# Substitutions in a minibinder against a dinitrogenase cofactor biosynthesis domain

Target, a dinitrogenase iron-molybdenum cofactor biosynthesis domain-containing protein from Methanobacteriales: MFGRYRFGSIEYGNKEYNHDIIVHIDGSVSKREKSLSREKYGTSHILSDREIEKLVNENPDVLVVGCGEVGALKVSDEAKNLVKENGIKLVSLPTPEAIKKFNKLKKEGKKVNALIHVTC

Starting binder, 67 residues: SILQFLRRRRDQIKRIYYREVDAEPGDDSYYYRYYNPRIRMLVFMLVILQFMIDDLEDAEALEAAQQ

A model of the two together, with the target as the first chain:
């Protein structure tokens, strides 16, 4: 479950992370690999299909994207298409709202993973 | 460098912001800060600094990749 969010900081489980994270269906956490999007689009502020490919391959019911405090992370059309083509529901929200939605979906028994941008 | 300067200022503001946020009582302290004008101002300052930092970091990473 996601816990406390502060600009630049997110709690998942009993741990605090000071960088963007990926939460897998099994509850494990990995660091977001921004270079995959930067190399494709020239900026890490646009989320590429390359970055979310592993999350899509986990075959969740819902993929949650936390787009930052003010929603500055944009989900690319290529990423949206990849999610849609695999029958996965995409939930893209500002991070404070995204983590609430994630926790709700998890409590409802849905298979859910996430990519969380913790700053803008 | 300019990037180092911006990072130091961002970190100084972040420390003040964390102190203010951590002083808020209760389990819903995150949502309470949306109504606190001091905390809102600190968040806006962090956002501005972070945009500048992100742009410079992206530019440096792209230049390094092209060499």
């Amino acid at each position: 479950m996601f816990g406390r969010y502060r600009f630049g900081s997110i709690e998942y489980g009993n741990k605090e992370y000071n960088h963007d994270i990926i939460v897998h269906i099994d509850g494990s956490v990995s660091k977001r690999e921004k270079s995959l999007s930067r190399e494709k689009y020239g900026t890490s502020h646009i989320l590429s299909d390359r970055e979310i490919e592993k999350l899509v391959n986990e075959n969740p019911d819902v993929l949650v994207v936390g787009c930052g405090e003010v929603g500055a992370l944009k989900v690319s059309d290529e990423a949206k298409n990849l999610v849609k083509e695999n029958g996965i529901k995409l939930v893209s929200l500002p991070t404070p709202e995204a983590i609430k939605k994630f926790n709700k979906l998890k409590k409802e028994g849905k298979k859910v993973n996430a990519l969380i941008h913790v700053t803008c | 460098s300019i990037l180092q300067f911006l990072r130091r200022r961002r970190d100084q503001i972040k420390r003040i912001y964390y102190r203010e946020v951590d002083a808020e009582p209760g389990d819903d302290s995150y949502y309470y800060r949306y109504y606190n004008p001091r905390i809102r101002m600190l968040v806006f300052m962090l956002v501005i600094l972070q945009f500048m930092i992100d742009d410079l970091e992206d530019a440096e990473a792209l230049e390094a990749a092209q060499q």

The site on the target was mostly loops. Phe7 stood beside the strand residues Arg4 and Arg6, and the surface continued through Glu69, Val70, Ala72, Thr119 and Cys120 to the Gly42 to His45 loop and helical Arg38. The binder's first helix faced Arg6 and Phe7, while its third ran from Glu69 to Arg38.

All structures and effects on binding were computed, and none was tested by experiment. Each variant was built on the best design so far, called the reference, and compared with it. Substituted residues are always the binder's, and their contact partners are the target's.

## Asp22 to Glu, Val47 to Ala, Gln50 to Arg

In the first helix, Asp22 formed salt bridges with the target's Arg4 and Arg6. In the third, Val47 lay against Phe7 and Val70, and Gln50 against Phe7, Thr119 and Cys120. With these substitutions, the binder's predicted hold loosened greatly. No reliable pose emerged, leaving the cause open, and the starting design remained the reference.

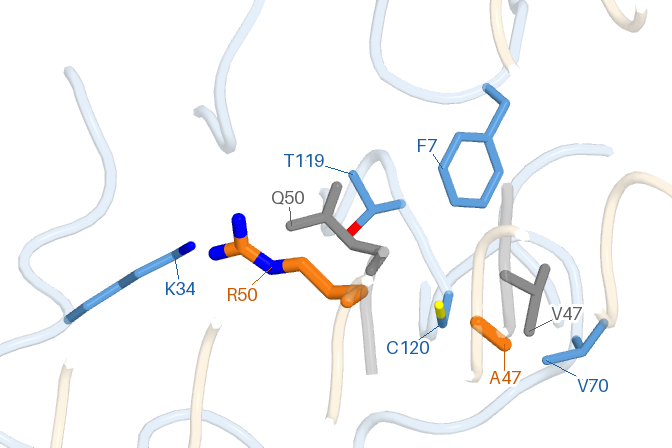
Gln50 to Arg and Val47 to Ala near the target's Phe7, Val70, Thr119 and Cys120, with old side chains gray, new ones orange and target residues blue. Each close-up shows one of several predicted models, with close polar atoms joined by dashes; some don't hold up in repeat predictions, and the text doesn't count them.

## Asp22 to Glu, Gln50 to Asp, Phe51 to Lys

Asp22 and Gln50 had the same partners as before, and Phe51 rested on the target's His45, Ala72 and Cys120. Modeling suggested that the variant lost affinity, and it was dropped. Its placement was uncertain, but two new charges facing a largely nonpolar patch may have been costly to bury.

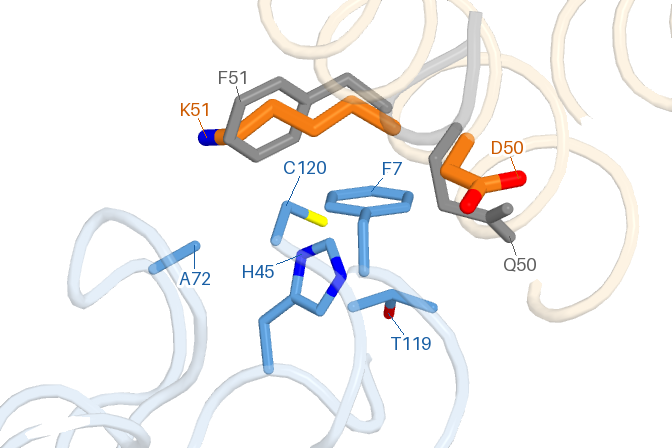
Phe51 to Lys and Gln50 to Asp near the target's Phe7, His45, Ala72, Thr119 and Cys120.

## Tyr18 to Phe, Phe51 to Leu, Leu62 to Glu

Tyr18 lay along the target's Arg6 and hydrogen-bonded to the Phe7 backbone. Phe51 covered His45, Ala72 and Cys120, and Leu62, late in the third helix, met Arg38 and Gly42. Essentially no effect on affinity was expected, and the reference stood.

Phe18 kept Arg6 but lost the hydrogen bond, Leu51 retained only Cys120, and Glu62 grazed Gly42. The binder's Asp58 also lost a bond to Ser44. The contacts did not explain why these losses were tolerated.

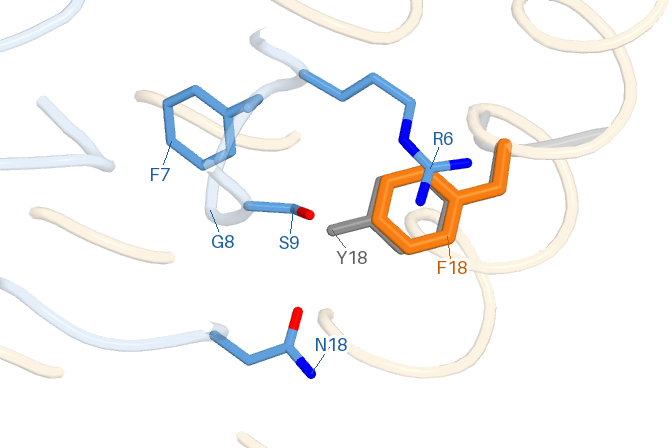
Tyr18 to Phe beside the target's Arg6, Phe7, Gly8 and Ser9.

## Tyr18 to Phe, Gln50 to His

Tyr18 and Gln50 both contacted the target's Phe7, one at its backbone and the other alongside Thr119 and Cys120. Owing to these substitutions, the modeled complex weakened, and the variant was set aside without a dependable pose. Phe18 had just appeared in a neutral variant, so the rigid His50 ring was the likelier cause.

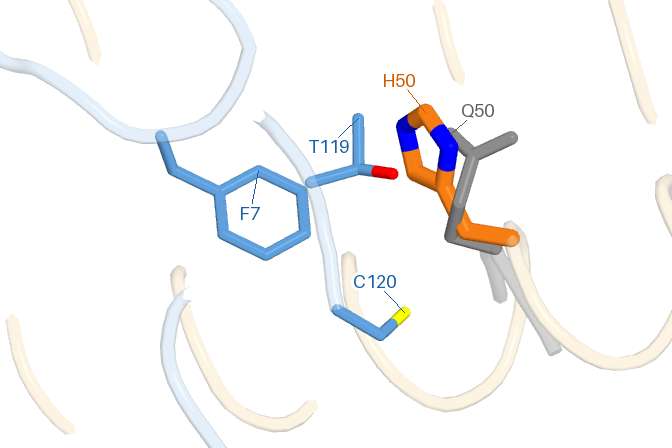
Gln50 to His near the target's Phe7, Thr119 and Cys120.

## Tyr18 to Asn, Met52 to Gln

Tyr18 engaged the target's Arg6 and the Phe7 backbone, whereas Met52, in the third helix, had no lasting partner. Relative to the reference, the pair raised predicted affinity, and this variant became the reference.

Asn18 hydrogen-bonded to Arg6, Gln52 stayed clear of the target, and the binder's Asp58 lost its bond to Thr43. A compact amide may have suited this polar edge better than a ring, although Gln52 could have contributed indirectly.

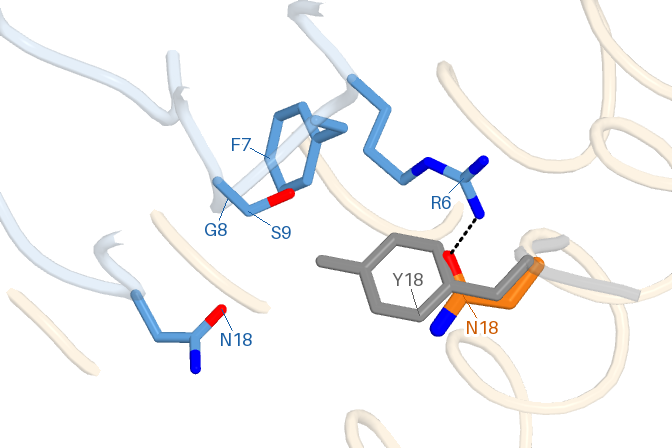
Tyr18 to Asn beside the target's Arg6, Phe7, Gly8 and Ser9.

## Asp22 to Glu, Val43 to Phe, Val47 to Ser

Asp22 now paired with the target's Arg6. In the third helix, Val43 touched Glu69, and Val47 touched Phe7, Val70 and Cys120. This variant was predicted to grip far better, and all three substitutions were carried forward.

The pose shifted. Phe43 spread over Phe7, Glu69 and Val70, Ser47 only brushed Cys120, and Glu22 both lay along Arg6 and kept the salt bridge. The binder's Lys14 reached Phe7, Tyr17 traded Arg6 and the Phe7 backbone for a hydrogen bond to Glu69, and Asn18 moved its bond from Arg6 to that backbone. Plausibly, the ring filled a hydrophobic patch while the small serine made room. Glu22 had also appeared in two unsuccessful variants, so it could not guarantee a gain.

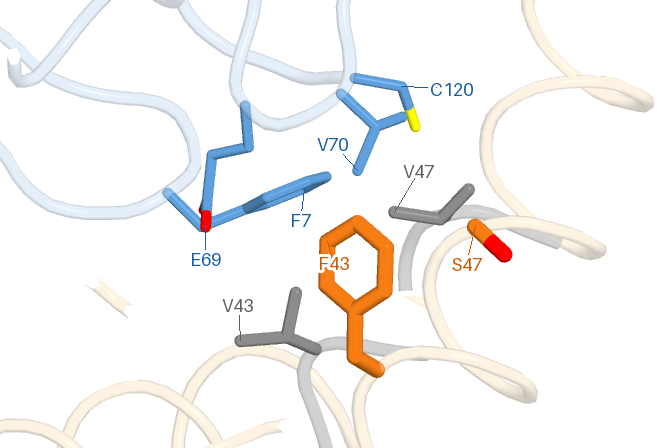
Val43 to Phe and Val47 to Ser near the target's Phe7, Glu69, Val70 and Cys120.

## Lys14 to Met, Tyr30 to Ala, Met45 to Arg

Lys14 leaned on the target's Phe7, and Tyr30, in the second helix, on Tyr5, Glu69 and Pro96. Met45 made no persistent contact. With these substitutions, the modeled hold tightened, and the variant took over as the reference.

Met14 stayed on Phe7, while neither Ala30 nor Arg45 engaged the target. The binder's Asp27 gained a salt bridge to Lys100, and Glu22 lost its packing on Arg6. Uncharged methionine may have been the better neighbor for an aromatic ring, but its effect was not isolated.

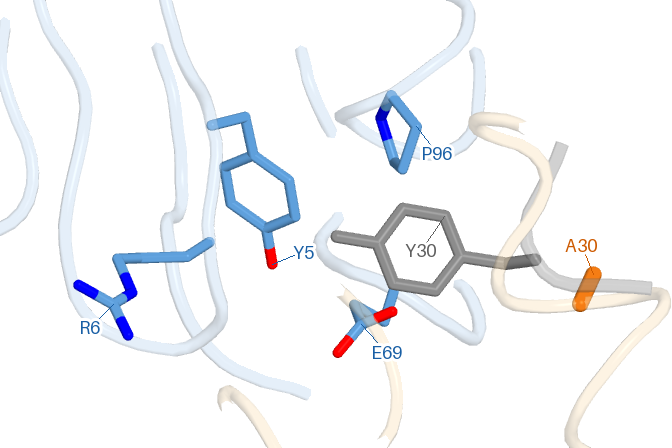
Tyr30 to Ala near the target's Tyr5, Arg6, Glu69 and Pro96.

## Tyr17 to Leu, Asp54 to Lys, Ala61 to Leu

Tyr17 touched the target's Phe7 and hydrogen-bonded to Glu69, Asp54 bonded to His45, and Ala61 sat against Arg38. Modeling suggested a large loss of affinity, and the reference was kept. No trustworthy pose was found. Leucine cannot replace tyrosine's hydroxyl, and lysine cannot accept a hydrogen bond as aspartate does, so either loss could have mattered.

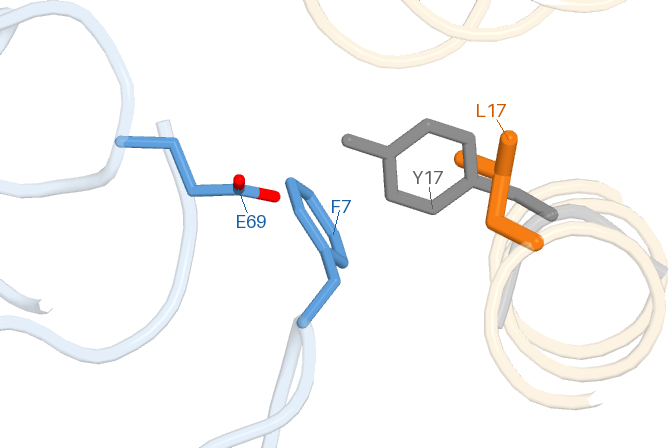
Tyr17 to Leu near the target's Phe7 and Glu69, with the variant laid onto the earlier design's pose.

## Phe43 to Ile, Leu46 to Phe, Gln50 to Leu

All three original residues lined the target's Phe7, with Phe43 also reaching Glu69 and Val70, and Gln50 reaching Thr119 and Cys120. The expected effect on affinity was strongly detrimental, so nothing was retained. The variant could not be placed with confidence. Since every replacement was hydrophobic, shape probably mattered here as well as nonpolar character.

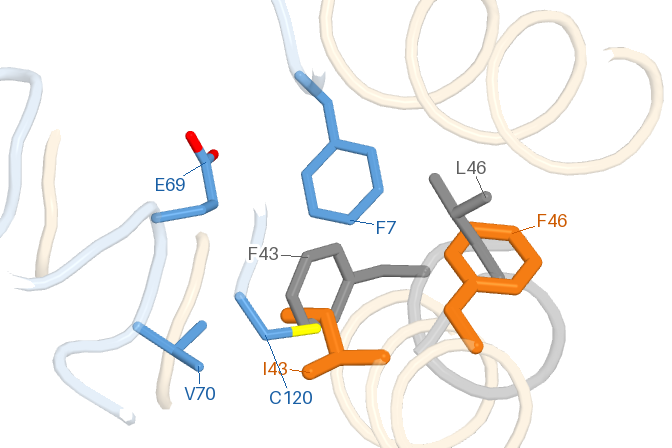
Phe43 to Ile and Leu46 to Phe near the target's Phe7, Glu69, Val70 and Cys120.

## Glu22 to Trp, Leu46 to Glu, Leu62 to Val

Glu22 paired with the target's Arg6, Leu46 touched Phe7, and Leu62 met Arg38 and Gly42. The complex was predicted to weaken sharply, and the variant was discarded. With no settled pose, removing a salt bridge and putting a charge beside Phe7 were both plausible causes.

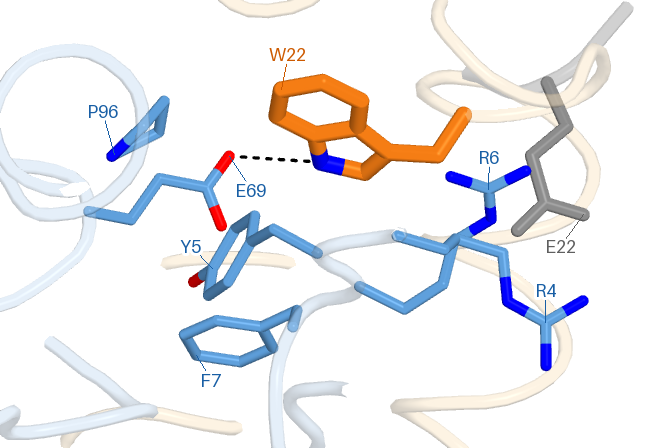
Glu22 to Trp near the target's Arg4, Tyr5, Arg6 and Phe7.

## Met14 to Ser, Leu62 to Phe

Met14 rested on the target's Phe7 and Leu62 on Arg38 and Gly42, at opposite ends of the interface. The substitutions lowered predicted affinity far below that of the reference, which stayed in place.

Ser14 hydrogen-bonded to the Phe7 backbone, and Phe62 found no stable partner. The binder's Tyr17 and Arg33 gained packing on Glu69, while Asp58 lost it on Ser44. The new contacts apparently did not repay the nonpolar cover lost at both ends.

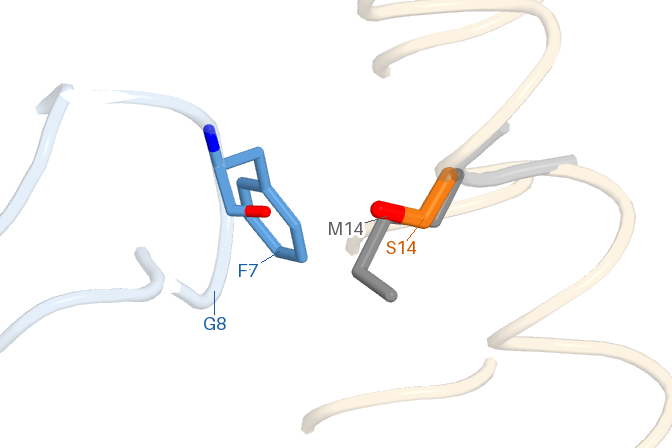
Met14 to Ser beside the target's Phe7 and Gly8.

## Asp27 to Gly, Ser29 to Ala, Ile48 to Gly

Asp27, in a loop, formed a salt bridge with the target's Lys100. Ser29, in the second helix, hydrogen-bonded to Glu69, and Ile48 had no regular partner. This variant gripped better in the model and became the reference.

Neither glycine engaged the target, and Ala29 scarcely reached Glu69. The binder's Tyr17 and Arg33 settled against Glu69 as Phe43 left it. Those same gains had accompanied the previous variant's decline, so the contacts did not explain the improvement.

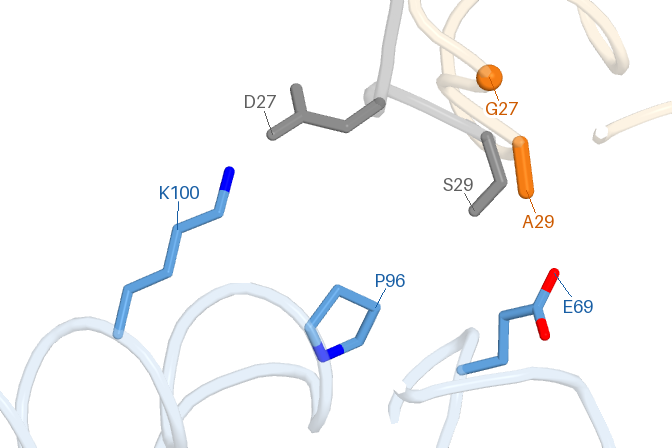
Ser29 to Ala and Asp27 to Gly near the target's Glu69, Pro96 and Lys100.

## Arg33 to Leu, Gln50 to Arg, Leu62 to Ile

Arg33, in the second helix, formed a salt bridge with the target's Glu69. Gln50 touched Phe7, Thr119 and Cys120, and Leu62 touched Arg38 and Gly42. The predicted hold loosened greatly, and the variant was not kept.

Leu33 merely skimmed Val70, and Ile62 lost contact. Arg50 left Phe7 and hydrogen-bonded to His45, His117 and Thr119, while the binder's Phe51 came off Ala72 and Cys120. The new bonds seemingly could not offset the lost salt bridge and disturbed packing.

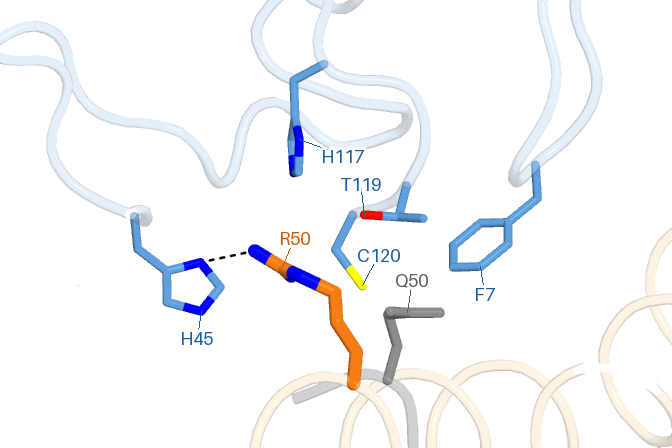
Gln50 to Arg near the target's Phe7, His45, His117, Thr119 and Cys120.

## Asp54 to Ser, Asp58 to Gln

In the third helix, Asp54 hydrogen-bonded to the target's His45. Asp58 paired with Arg38 and bonded to Thr43 and to both the side chain and backbone of Ser44. Modeling suggested that the variant lost much of its affinity, leaving the reference unchanged.

Ser54 hardly reached Ser44 and His45, and Gln58 held only Arg38. The binder's Phe51 lost Ala72 and Cys120, and Ala61 lost Arg38. The carboxylates had probably anchored this end of the helix in a way neutral polar groups could not.

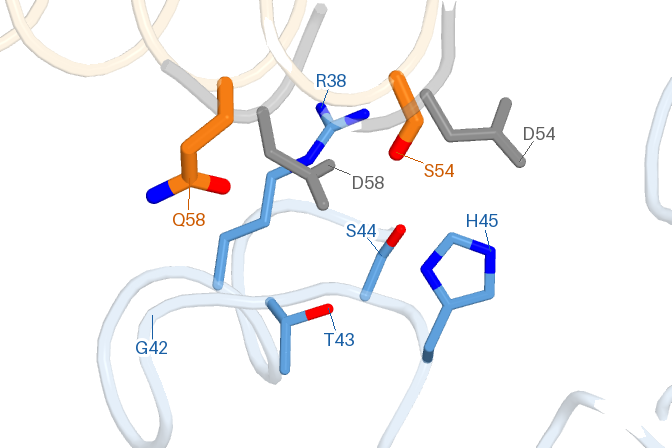
Asp58 to Gln and Asp54 to Ser near the target's Arg38, Thr43, Ser44 and His45.

## Phe43 to Ile, Phe51 to Met, Asp58 to Ala

Phe43 covered the target's Phe7 and Val70, Phe51 covered His45, Ala72 and Cys120, and Asp58 tied Arg38 to the Thr43 and Ser44 loop. The expected effect was severely detrimental, and the variant was dropped.

Ile43 kept its partners, Met51 lost Ala72, and Ala58 made only glancing contact with Arg38. The binder's Gln50 left Phe7, and Ala61 and Leu62 left Arg38. Losing the Asp58 network was the likeliest cause, though it was not tested alone.

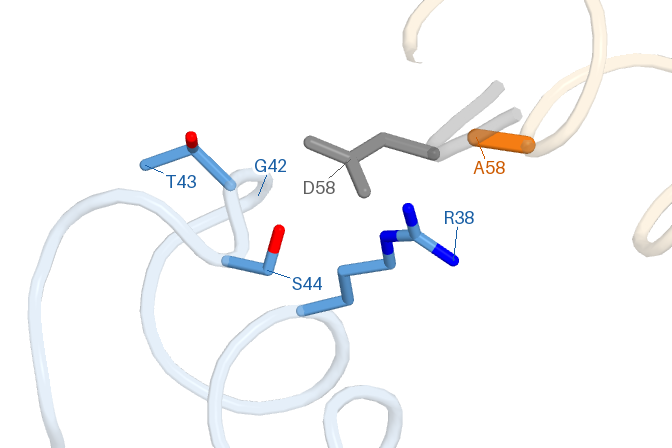
Asp58 to Ala near the target's Arg38, Gly42, Thr43 and Ser44.

## Glu22 to Met, Ala61 to Glu

Glu22 by now formed salt bridges with the target's Arg4 and Arg6, and Ala61 touched Arg38. Owing to these substitutions, the modeled complex weakened, and the reference stood.

Met22 just brushed Arg6, Glu61 lay against Arg38 without a salt bridge, and the binder's Asp58 lost its bond to Thr43. The arginine pair probably favored a negative partner.

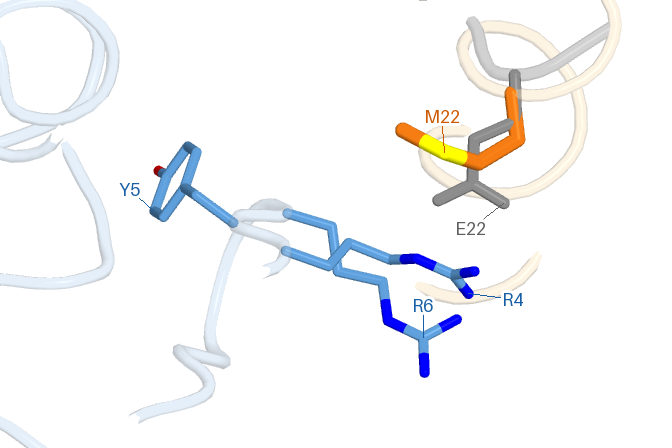
Glu22 to Met beside the target's Arg4, Tyr5 and Arg6.

## Arg33 to His, Leu46 to Thr, Glu57 to Gln

Arg33 paired with the target's Glu69, Leu46 touched Phe7, and Glu57 grazed Arg38. The substitutions greatly lowered predicted affinity and were not carried forward.

His33 and Gln57 had no lasting partners, though Thr46 stayed on Phe7. The binder's Tyr34 picked up Glu69 and Val70, but Gln50 lost Phe7, Phe51 lost Ala72, and Asp58 lost its bond to Thr43. Like leucine, histidine probably lacked the reach and charge to replace Arg33.

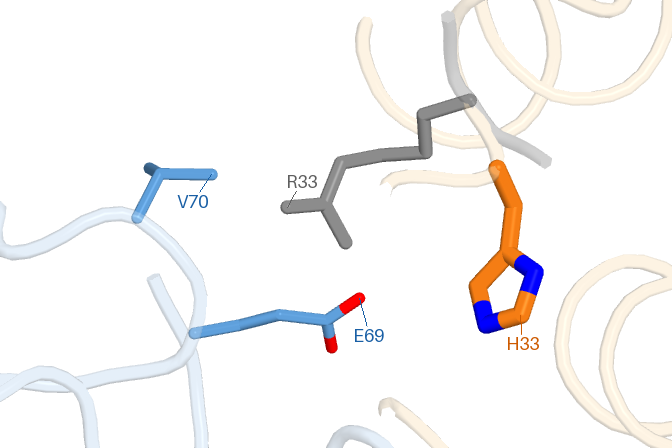
Arg33 to His near the target's Glu69 and Val70.

## The final design and the target's preferences

The best design was the reference established by Asp27 to Gly, Ser29 to Ala and Ile48 to Gly: SILQFLRRRRDQIMRIYNREVEAEPGGDAAYYRYYNPRIRMLFFRLSGLQFQIDDLEDAEALEAAQQ

It also carried Met14, Asn18, Glu22, Ala30, Phe43, Arg45, Ser47 and Gln52. It was predicted to bind far better than the start, with a confidently modeled interface.

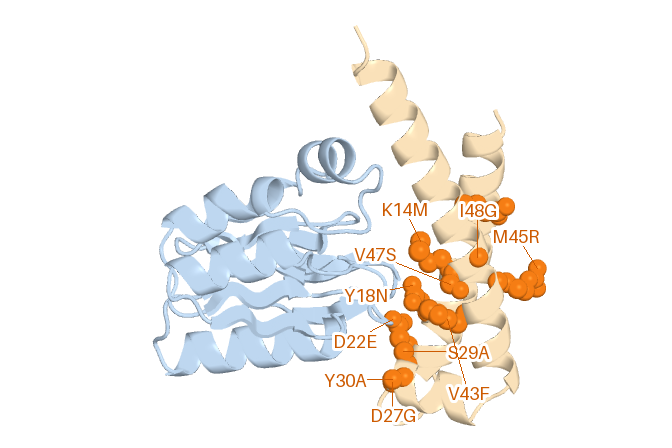
The final complex, with the target pale blue, the binder pale orange and side chains that differ from the start as orange spheres.

Substitutions always came in groups, so single-position preferences remained inferences. The predictions favored surrounding the target's Phe7 with the binder's Met14, Tyr17, Phe43 and Leu46, with a small residue at 47 and Asn18 bonding to the Phe7 backbone. Gln50 belonged beside Thr119 and Cys120, as every variant replacing it fared worse. Position 51 favored a hydrophobic group toward Cys120, and 61 and 62 were best left as alanine and leucine, although one neutral variant carried Leu51 and Glu62.

Around this center, the predictions favored complementary polar groups on the binder: an acid at 22 for Arg4 and Arg6, Arg33 and the Tyr17 hydroxyl for Glu69, Asp54 for His45, and Asp58 for Arg38, Thr43 and Ser44. The binder's contacts from positions 27, 29 and 30 appeared dispensable. The models argued against removing the charged anchors, placing charges at 46, 50 or 51, and trading packing around the target's Phe7 and Cys120 for extra hydrogen bonds.